# Tuning a nanobody against a Massilia lipoprotein

The target was a SmpA/OmlA domain-containing lipoprotein from Massilia.

Target sequence: MRTPAVLVLTILFLQGCTQRSVEEQSRAFGNDEFTPKAWAAADRLGRGRMLASFLRQHPVKELSADQVRALLGQSTGYADYDENLAYFVGPSNVESEYGKGYLLIFVTDKKTGRIQQLRLVPSVEE

Starting nanobody: QVQLQESGGGLVQAGGSLRLSCAASGNIGDINRMGWYRQAPGKERELVAGISSGGYTRYADSVKGRFTISRDNAKNTVYLQMNSLKPEDTAVYYCAVLVVDDRPGSPAIFYWGQGTQVTVSS

The predicted pose of the binder on its target:
Amino acid sequence: MRTPAVLVLTILFLQGCTQRSVEEQSRAFGNDEFTPKAWAAADRLGRGRMLASFLRQHPVKELSADQVRALLGQSTGYADYDENLAYFVGPSNVESEYGKGYLLIFVTDKKTGRIQQLRLVPSVEE
Amino acid sequence: QVQLQESGGGLVQAGGSLRLSCAASGNIGDINRMGWYRQAPGKERELVAGISSGGYTRYADSVKGRFTISRDNAKNTVYLQMNSLKPEDTAVYYCAVLVVDDRPGSPAIFYWGQGTQVTVSS
């Protein structure tokens, strides 16, 4: 019996699983406790410091766009479609196709209002 | 307030080219992105191309390879070179500028131009 393709596939999956989650990346910005009041009063650096706490308190798969707006307020950025919610967080010394700074993007299903994906662009470098 | 002045639209035959420009003026904050959107009759407005202050670009799939966006940061002006035009490109083209700031709770503000008609005849 030949060496199974399963071994090769397992190696590829492990390499593909090295990408860090948004929550893991956000720890580089700080560890302040999130509250809606503190978030509303903060600039993007302060929001970055609270992001890890926010994501721990509010698992993204349990959120709707209405709930995100209630917790985080109006978007401070824009990503692709009007139904998405986008917030600048953290330092401004990076740039992407979405502009200067890190953009936290809640990709929203227009029909259901549920959050389909969380993105942080650009990715935080280690 | 920010004022946007678009120019360069018009009527062109299929396969032709147009160059759009849009100058931003007024009480300009830190311009984060500039770009072009278009809206054809009966359709939703869609992104055509965007460019950041550092030159990062994004294109709609339908225009990749045919359209090129560029900007002159000193003049706060964005350009859209449109080549190999198709009748499907017929739309009103809107310049858009995203202004952001770091004040707590400040929302992103899009400023929109009045639009310029691009008509591509077969």
């Amino acid at each position: 019996m030949r060496t199974p393709a399963v071994l090769v596939l397992t190696i590829l999956f492990l390499q593909g699983c090295t990408q860090r989650s948004v929550e893991e990346q956000s720890r580089a910005f700080g560890n302040d406790e999130f509250t809606p009041k503190a978030w509303a009063a903060a600039d993007r650096l302060g929001r970055g410091r609270m992001l890890a706490s926010f994501l721990r308190q509010h698992p993204v798969k349990e959120l709707s766009a209405d709930q995100v707006r209630a917790l985080l307020g109006q978007s401070t950025g824009y990503a692709d479609y009007d139904e998405n919610l986008a917030y600048f967080v953290g330092p401004s010394n990076v740039e992407s196709e979405y502009g200067k700074g890190y953009l936290l993007i809640f990709v929203t299903d227009k029909k259901t209002g549920r959050i389909q994906q969380l993105r942080l662009v650009p990715s935080v470098e280690e | 307030q920010v004022q946007l002045q678009e120019s360069g639209g018009g009527l062109v035959q299929a396969g032709g080219s147009l160059r759009l420009s849009c100058a931003a003026s007024g009480n300009i904050g830190d311009i984060n992105r500039m770009g072009w959107y278009r809206q054809a009759p009966g359709k939703e407005r869609e992104l055509v191309a965007g460019i950041s202050s550092g030159g990062y670009t994004r294109y709609a799939d339908s225009v990749k390879g045919r359209f090129t966006i560029s900007r002159d940061n000193a003049k706060n002006t964005v350009y859209l070179q449109m080549n190999s035009l198709k009748p499907e490109d017929t739309a009103v083209y809107y310049c858009a500028v995203l202004v952001v700031d770091d004040r707590p709770g400040s929302p992103a503000i899009f400023y929109w131009g009045q639009g310029t008609q691009v008509t591509v005849s077969s």

The site consisted mostly of target loops: Q74 to D82, E95 to K100, and a patch beside the helical residue R44. It mixed acidic side chains with the aromatic rings of Y78, F88 and Y98.

All structures and outcomes described here were computed from models of the interface, not measured. Each variant was built on the best design so far, called the baseline, and compared with it. Changes always refer to the nanobody.

## 1. Y56F

Y56 in CDR2 rested against target E95 and S96. Removing its hydroxyl left predicted affinity about the same, and the change was not kept. Phenylalanine retained both contacts and reached target E97, while binder S53 lost a hydrogen bond to E95. The hydroxyl appeared dispensable.

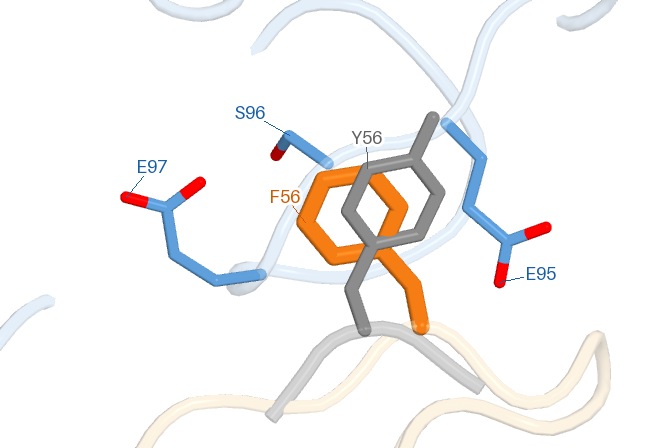
Y56F near target E95, S96 and E97, with the old side chain gray, the new one orange and target residues blue. In every panel, a dashed line is a polar contact in that particular model; the text follows the consensus of the predictions, so the two can differ.

## 2. N32H+T57K+P107A

N32 in CDR1 lay against target G99, T57 in CDR2 grazed E97, and P107 in CDR3 leaned on Q74. The combination was a poorer predicted binder. It could not be placed reliably on the target, and no single change could be blamed.

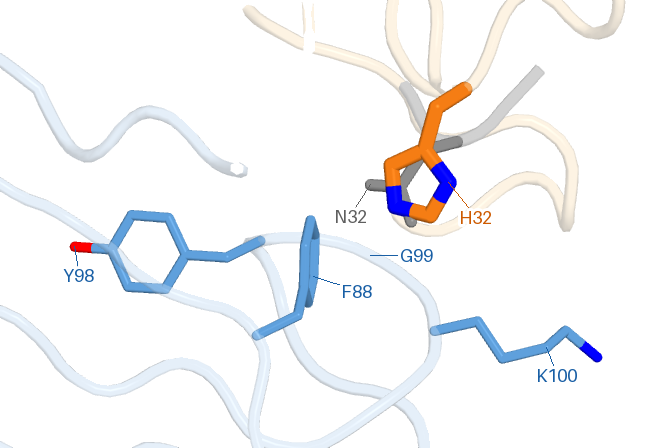
N32H with target F88, Y98, G99 and K100.

## 3. P107S

This change replaced only the CDR3 proline that touched target Q74. Expected affinity was essentially unchanged, so proline stayed. Serine formed a hydrogen bond to Q74, binder R58 gained a salt bridge to target E97, and binder A108 lost contact with G77. These gains and losses may have balanced.

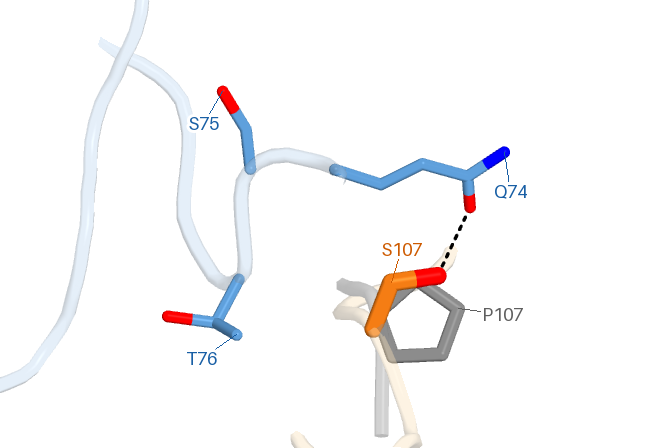
P107S beside target Q74, S75 and T76.

## 4. N32L

N32, next to target G99, became leucine, which is similar in size but nonpolar. The change was expected to reduce affinity. No dependable binding geometry emerged, so a need for asparagine's polar amide remained only a plausible explanation.

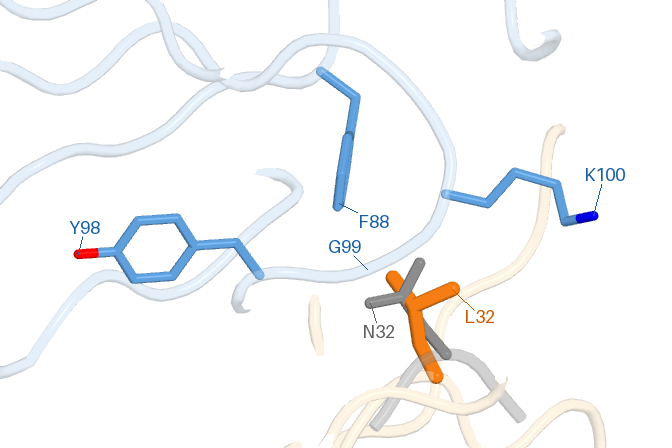
N32L among target F88, Y98, G99 and K100.

## 5. S52K

S52 in CDR2 formed a hydrogen bond to target E95. Lysine here made a far poorer predicted binder, with no trustworthy placement. Although a positive charge might seem suited to a nearby glutamate, the long side chain probably lacked room.

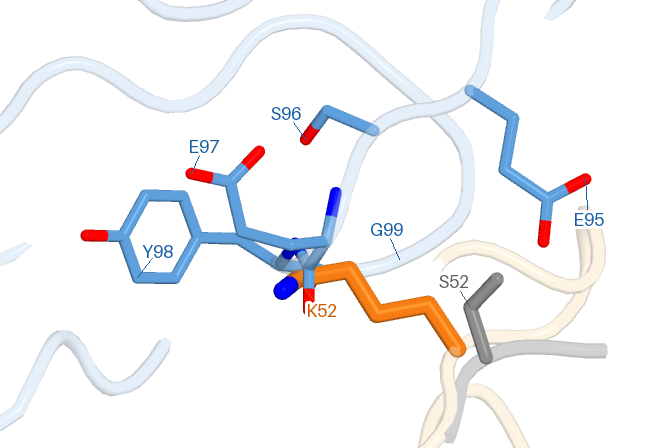
S52K laid onto the earlier design's pose, with target E95 through G99.

## 6. R58K

R58 in CDR2 made a salt bridge to target D80, touched E97 and hydrogen-bonded to Y98. The lysine variant was a better predicted binder and became the baseline.

K58 formed a salt bridge to E97 instead, and binder Y56 also reached that residue. Binder R33 lost its hydrogen bond to the E97 backbone, and P104 drew away from target A41 and A42. The new charge pairing may have suited this pose, though the contacts alone did not explain the gain.

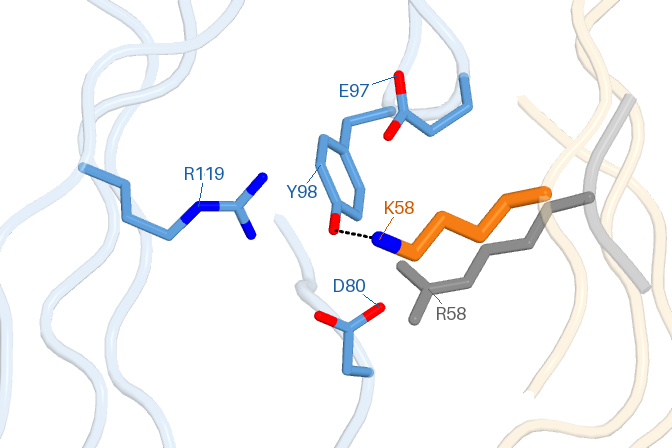
R58K with target D80, E97, Y98 and R119.

## 7. S52N

In the new baseline, S52 only brushed target E95 and S96. Asparagine was expected to reduce affinity. It did add a hydrogen bond to the S96 backbone, but accommodating a larger polar group may have cost more than that bond returned.

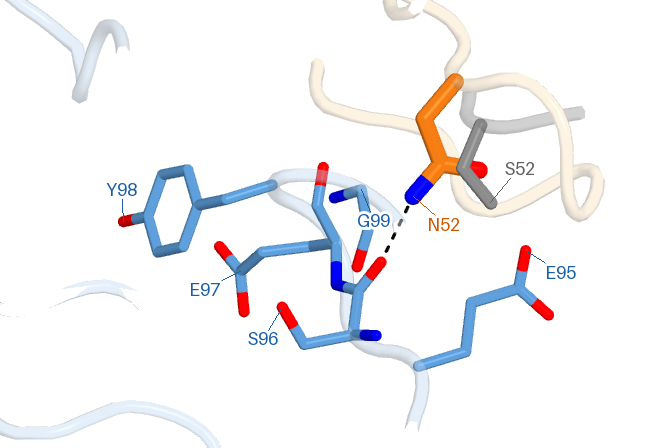
S52N alongside target E95 through G99.

## 8. A108S

A108 in CDR3 shared a backbone hydrogen bond with target S75 and nestled against T76 and G77. With serine, predicted binding was far poorer, and the complex could not be modelled with confidence. A hydroxyl in such close quarters may have lacked space or a partner to replace water.

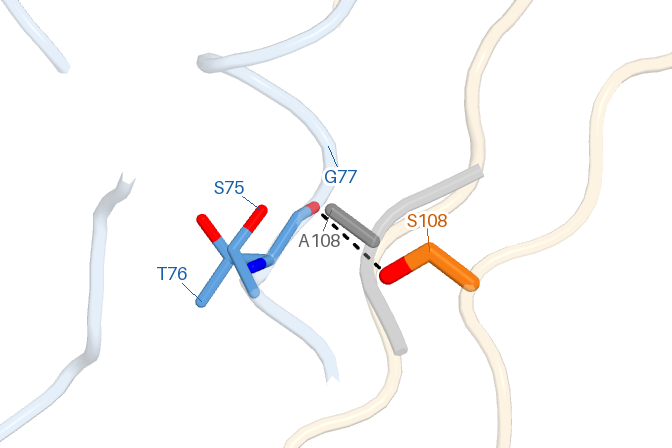
A108S against target S75, T76 and G77.

## 9. G105L

G105 in CDR3 made only glancing contact with target A40. Leucine gave a poorer predicted binder. It merely skimmed target A41 and A42. Binder R33 gained contacts with E97 and Y98, but L98 lost target Y78, and A108 lost its S75 hydrogen bond and G77 contact. Glycine's flexibility may have helped seat the loop.

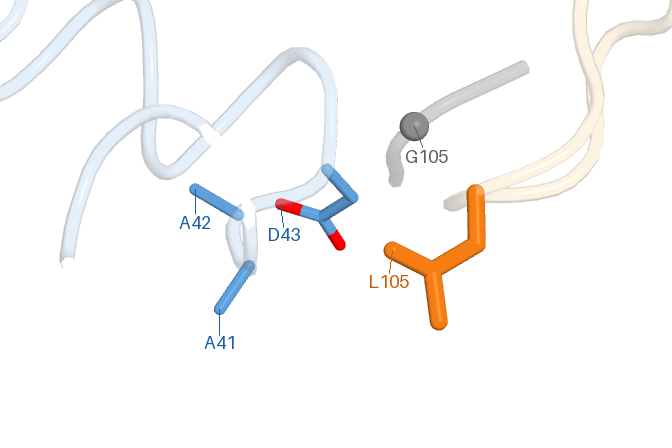
G105L near target A41, A42 and D43, with the old binder laid onto the new pose.

## 10. D101E

D101 in CDR3 scarcely reached target R44. Lengthening it was expected to reduce affinity. Glutamate found no lasting partner, and although binder N32 gained contacts with target G99 and K100, CDR3 lost interactions with Q74, S75 and Y78. A peripheral residue may thus have mattered through loop shape.

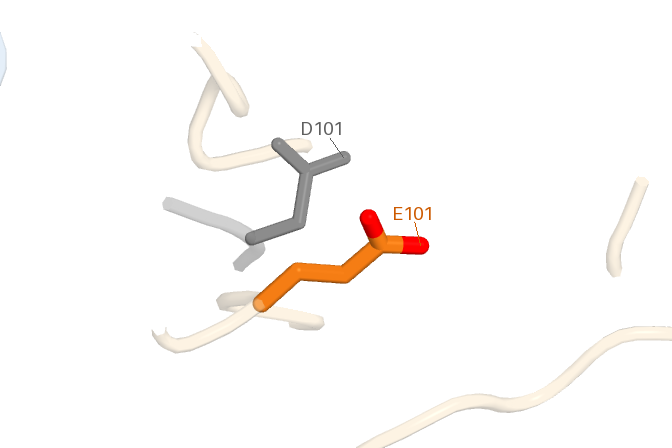
D101E, with no target residue near enough to draw.

## 11. Y56R+K58R+F110R

In CDR2, Y56 lay along target E95 to E97, and K58 paired with E97. F110 in CDR3 touched target Y78. Together, the changes were expected to enhance affinity, and this variant became the baseline, undoing R58K.

R56 touched E95, while R58 formed salt bridges to both D80 and E97. R110 kept the Y78 contact and added a salt bridge to target D82. Binder R33 regained its bond to the E97 backbone, and framework Y37 engaged D80. Added positive charge probably suited this acidic surface, though no change was tested alone.

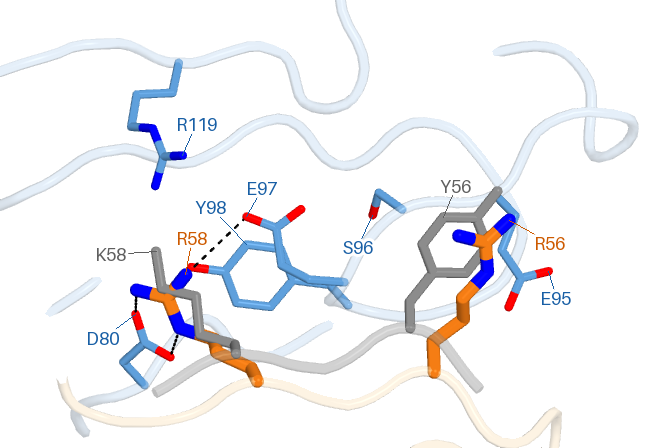
K58R and Y56R with target D80, E95 through Y98, and R119.

## 12. S52A+R58K+R110F

S52 lightly touched target E95 and G99. R58 paired with target D80 and E97 and met Y98, while R110 contacted Y78 and D82. This variant was a poorer predicted binder.

A52 rested on E95, K58 kept a salt bridge only to D80, and F110 retained only Y78. In the framework, R45 paired with D82 and Y37 moved from D80 to Y78, while L47 lost a hydrogen bond to target Y81. Losing the arginines' salt bridges was a possible cause, but could not be separated from S52A.

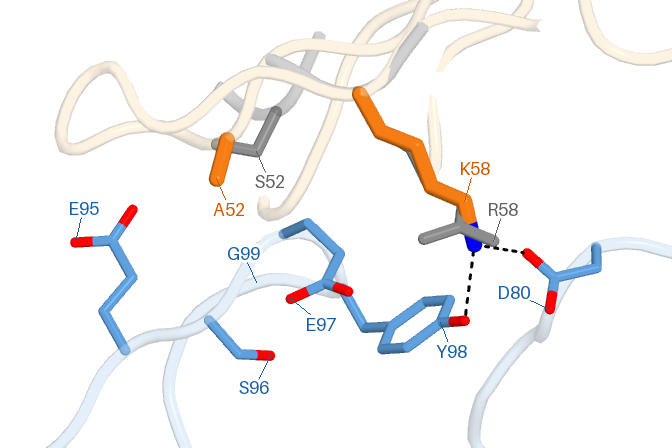
R58K and S52A near target D80 and E95 through G99.

## 13. R58Q

R58, the partner of target D80 and E97, became a neutral amide. The change was expected to reduce affinity sharply. Glutamine kept just a hydrogen bond to D80, and binder Y37, L47 and R56 also lost contacts. Since lysine had served well earlier, positive charge seemed to be the main requirement here.

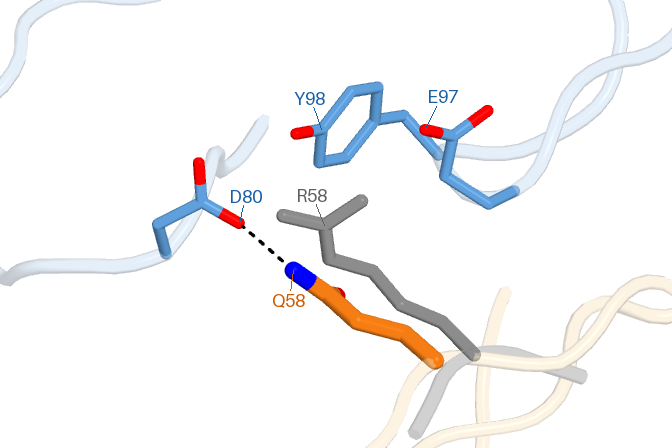
R58Q facing target D80, E97 and Y98.

## 14. S52R

S52 sat at the fringe of target E95 and G99. Arginine produced a far poorer predicted binder whose position on the target was uncertain. Alongside the lysine and asparagine results, this suggested a size limit that nearby acidic residues could not offset.

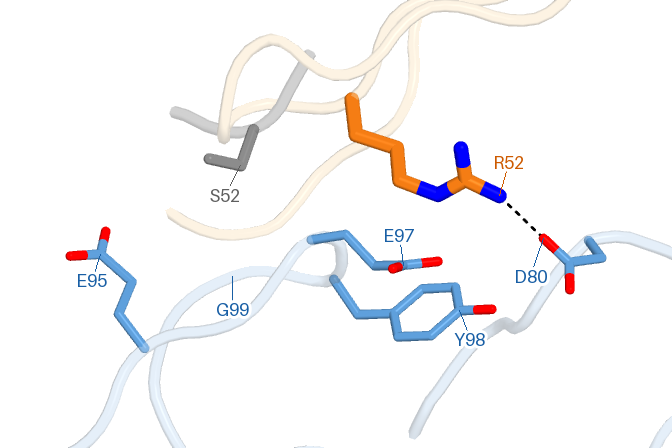
S52R with target D80, E95, E97, Y98 and G99.

## 15. P104R

P104 in CDR3 lay against target A42 and D43. Predicted binding was poorer with arginine, which made no stable target contact despite the nearby aspartate. Binder R33 lost its bond to E97, and framework E44 lost its salt bridge to target K110. Proline's rigidity may have supported the turn.

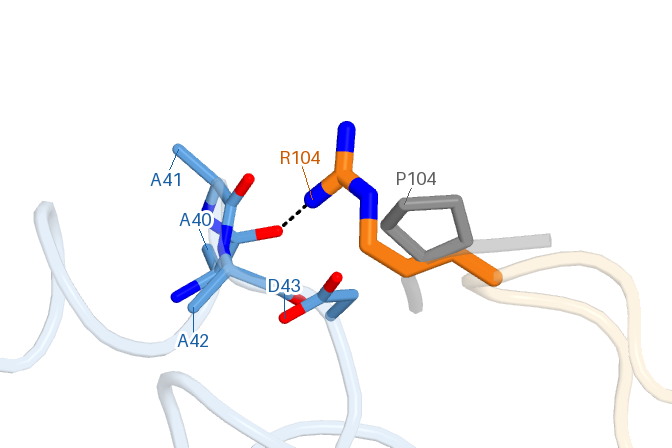
P104R beside target A40 through D43.

## 16. D101G+D102E+A108S

Within CDR3, D101 had no consistent partner, D102 formed a salt bridge to target R44, and A108 touched G77. The combination was expected to reduce affinity greatly and yielded no reliable complex. A108S had been damaging alone and was a likely contributor, while the other effects remained unresolved.

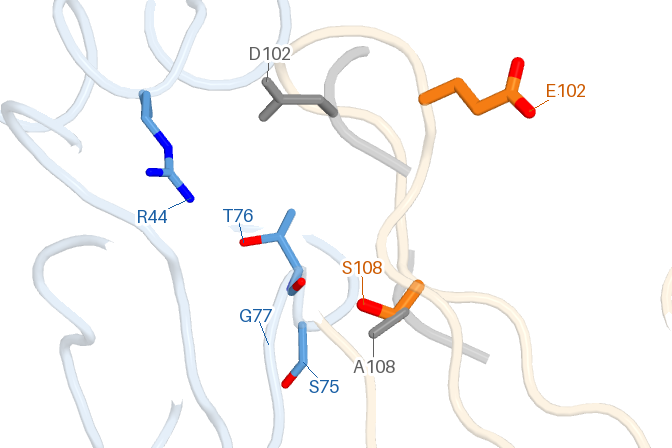
A108S and D102E with target R44, S75, T76 and G77.

## 17. S106G

S106 in CDR3 grazed target S75 and T76. The glycine variant was a poorer predicted binder. It still brushed T76, so the contacts offered little explanation, although a more flexible loop could have been costlier to order.

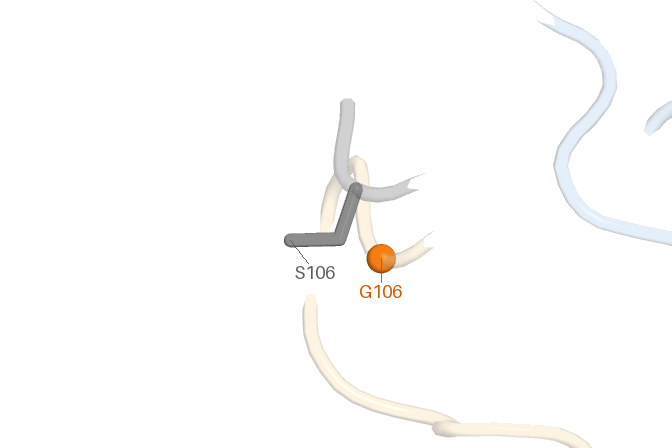
S106G, with no target residue close enough to show.

## 18. R33F

R33 in CDR1 formed a hydrogen bond to the backbone of target E97. Phenylalanine made a far better predicted binder and was kept.

The pose shifted, with F33 settling against target Y78. Neighbouring N32 hydrogen-bonded to the backbones of target Y78 and Y98 and touched F88, while framework contacts with D80 and K110 were lost. Aromatic packing probably favored this arrangement, and the gain may have come from the whole rearranged interface.

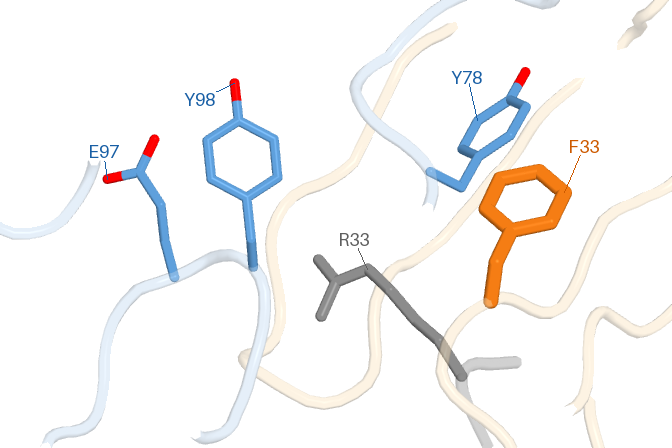
R33F with target Y78, E97 and Y98.

## The final design

Variant 18 was the best overall and a far better predicted binder than the start. It carried R33F+Y56R+F110R, and its interface was modelled with confidence.

Final sequence: QVQLQESGGGLVQAGGSLRLSCAASGNIGDINFMGWYRQAPGKERELVAGISSGGRTRYADSVKGRFTISRDNAKNTVYLQMNSLKPEDTAVYYCAVLVVDDRPGSPAIRYWGQGTQVTVSS

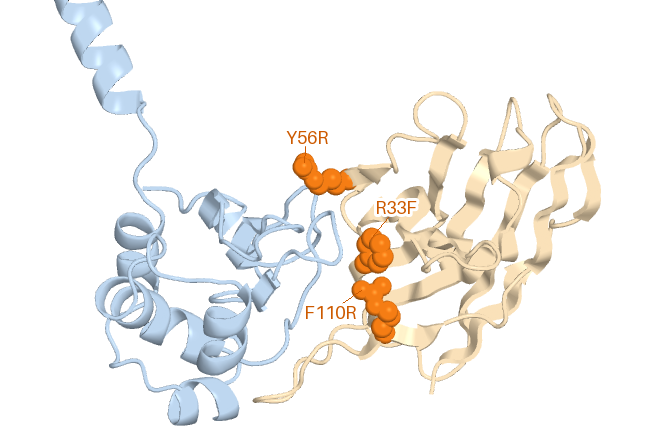
The final complex, with the target pale blue, the binder pale orange and side chains that differ from the start as orange spheres.

## What this target wanted

The predictions favored positive side chains facing the target's acidic loops. In the final pose, binder R56 paired with D80 and E97 despite lying near target R119, R58 paired with D80, and R110 with D82. The evidence for charge was clearest at position 58, since R56 and R110 arrived together.

Around target Y78 and F88, the models favored an aromatic ring at binder position 33, supported by nonpolar L98 and V100, with asparagine at 32 bonding to the target backbone. Along target Q74 to T76, they favored alanine at binder position 108 and accepted proline or serine at 107.

The predictions disfavored larger side chains at binder position 52, loss of charge at 58, leucine at 32 and a hydroxyl at 108. They also favored retaining D101, P104, G105 and S106, probably for the shape of CDR3. Added positive charge appeared useful only where it had both room and a reachable partner.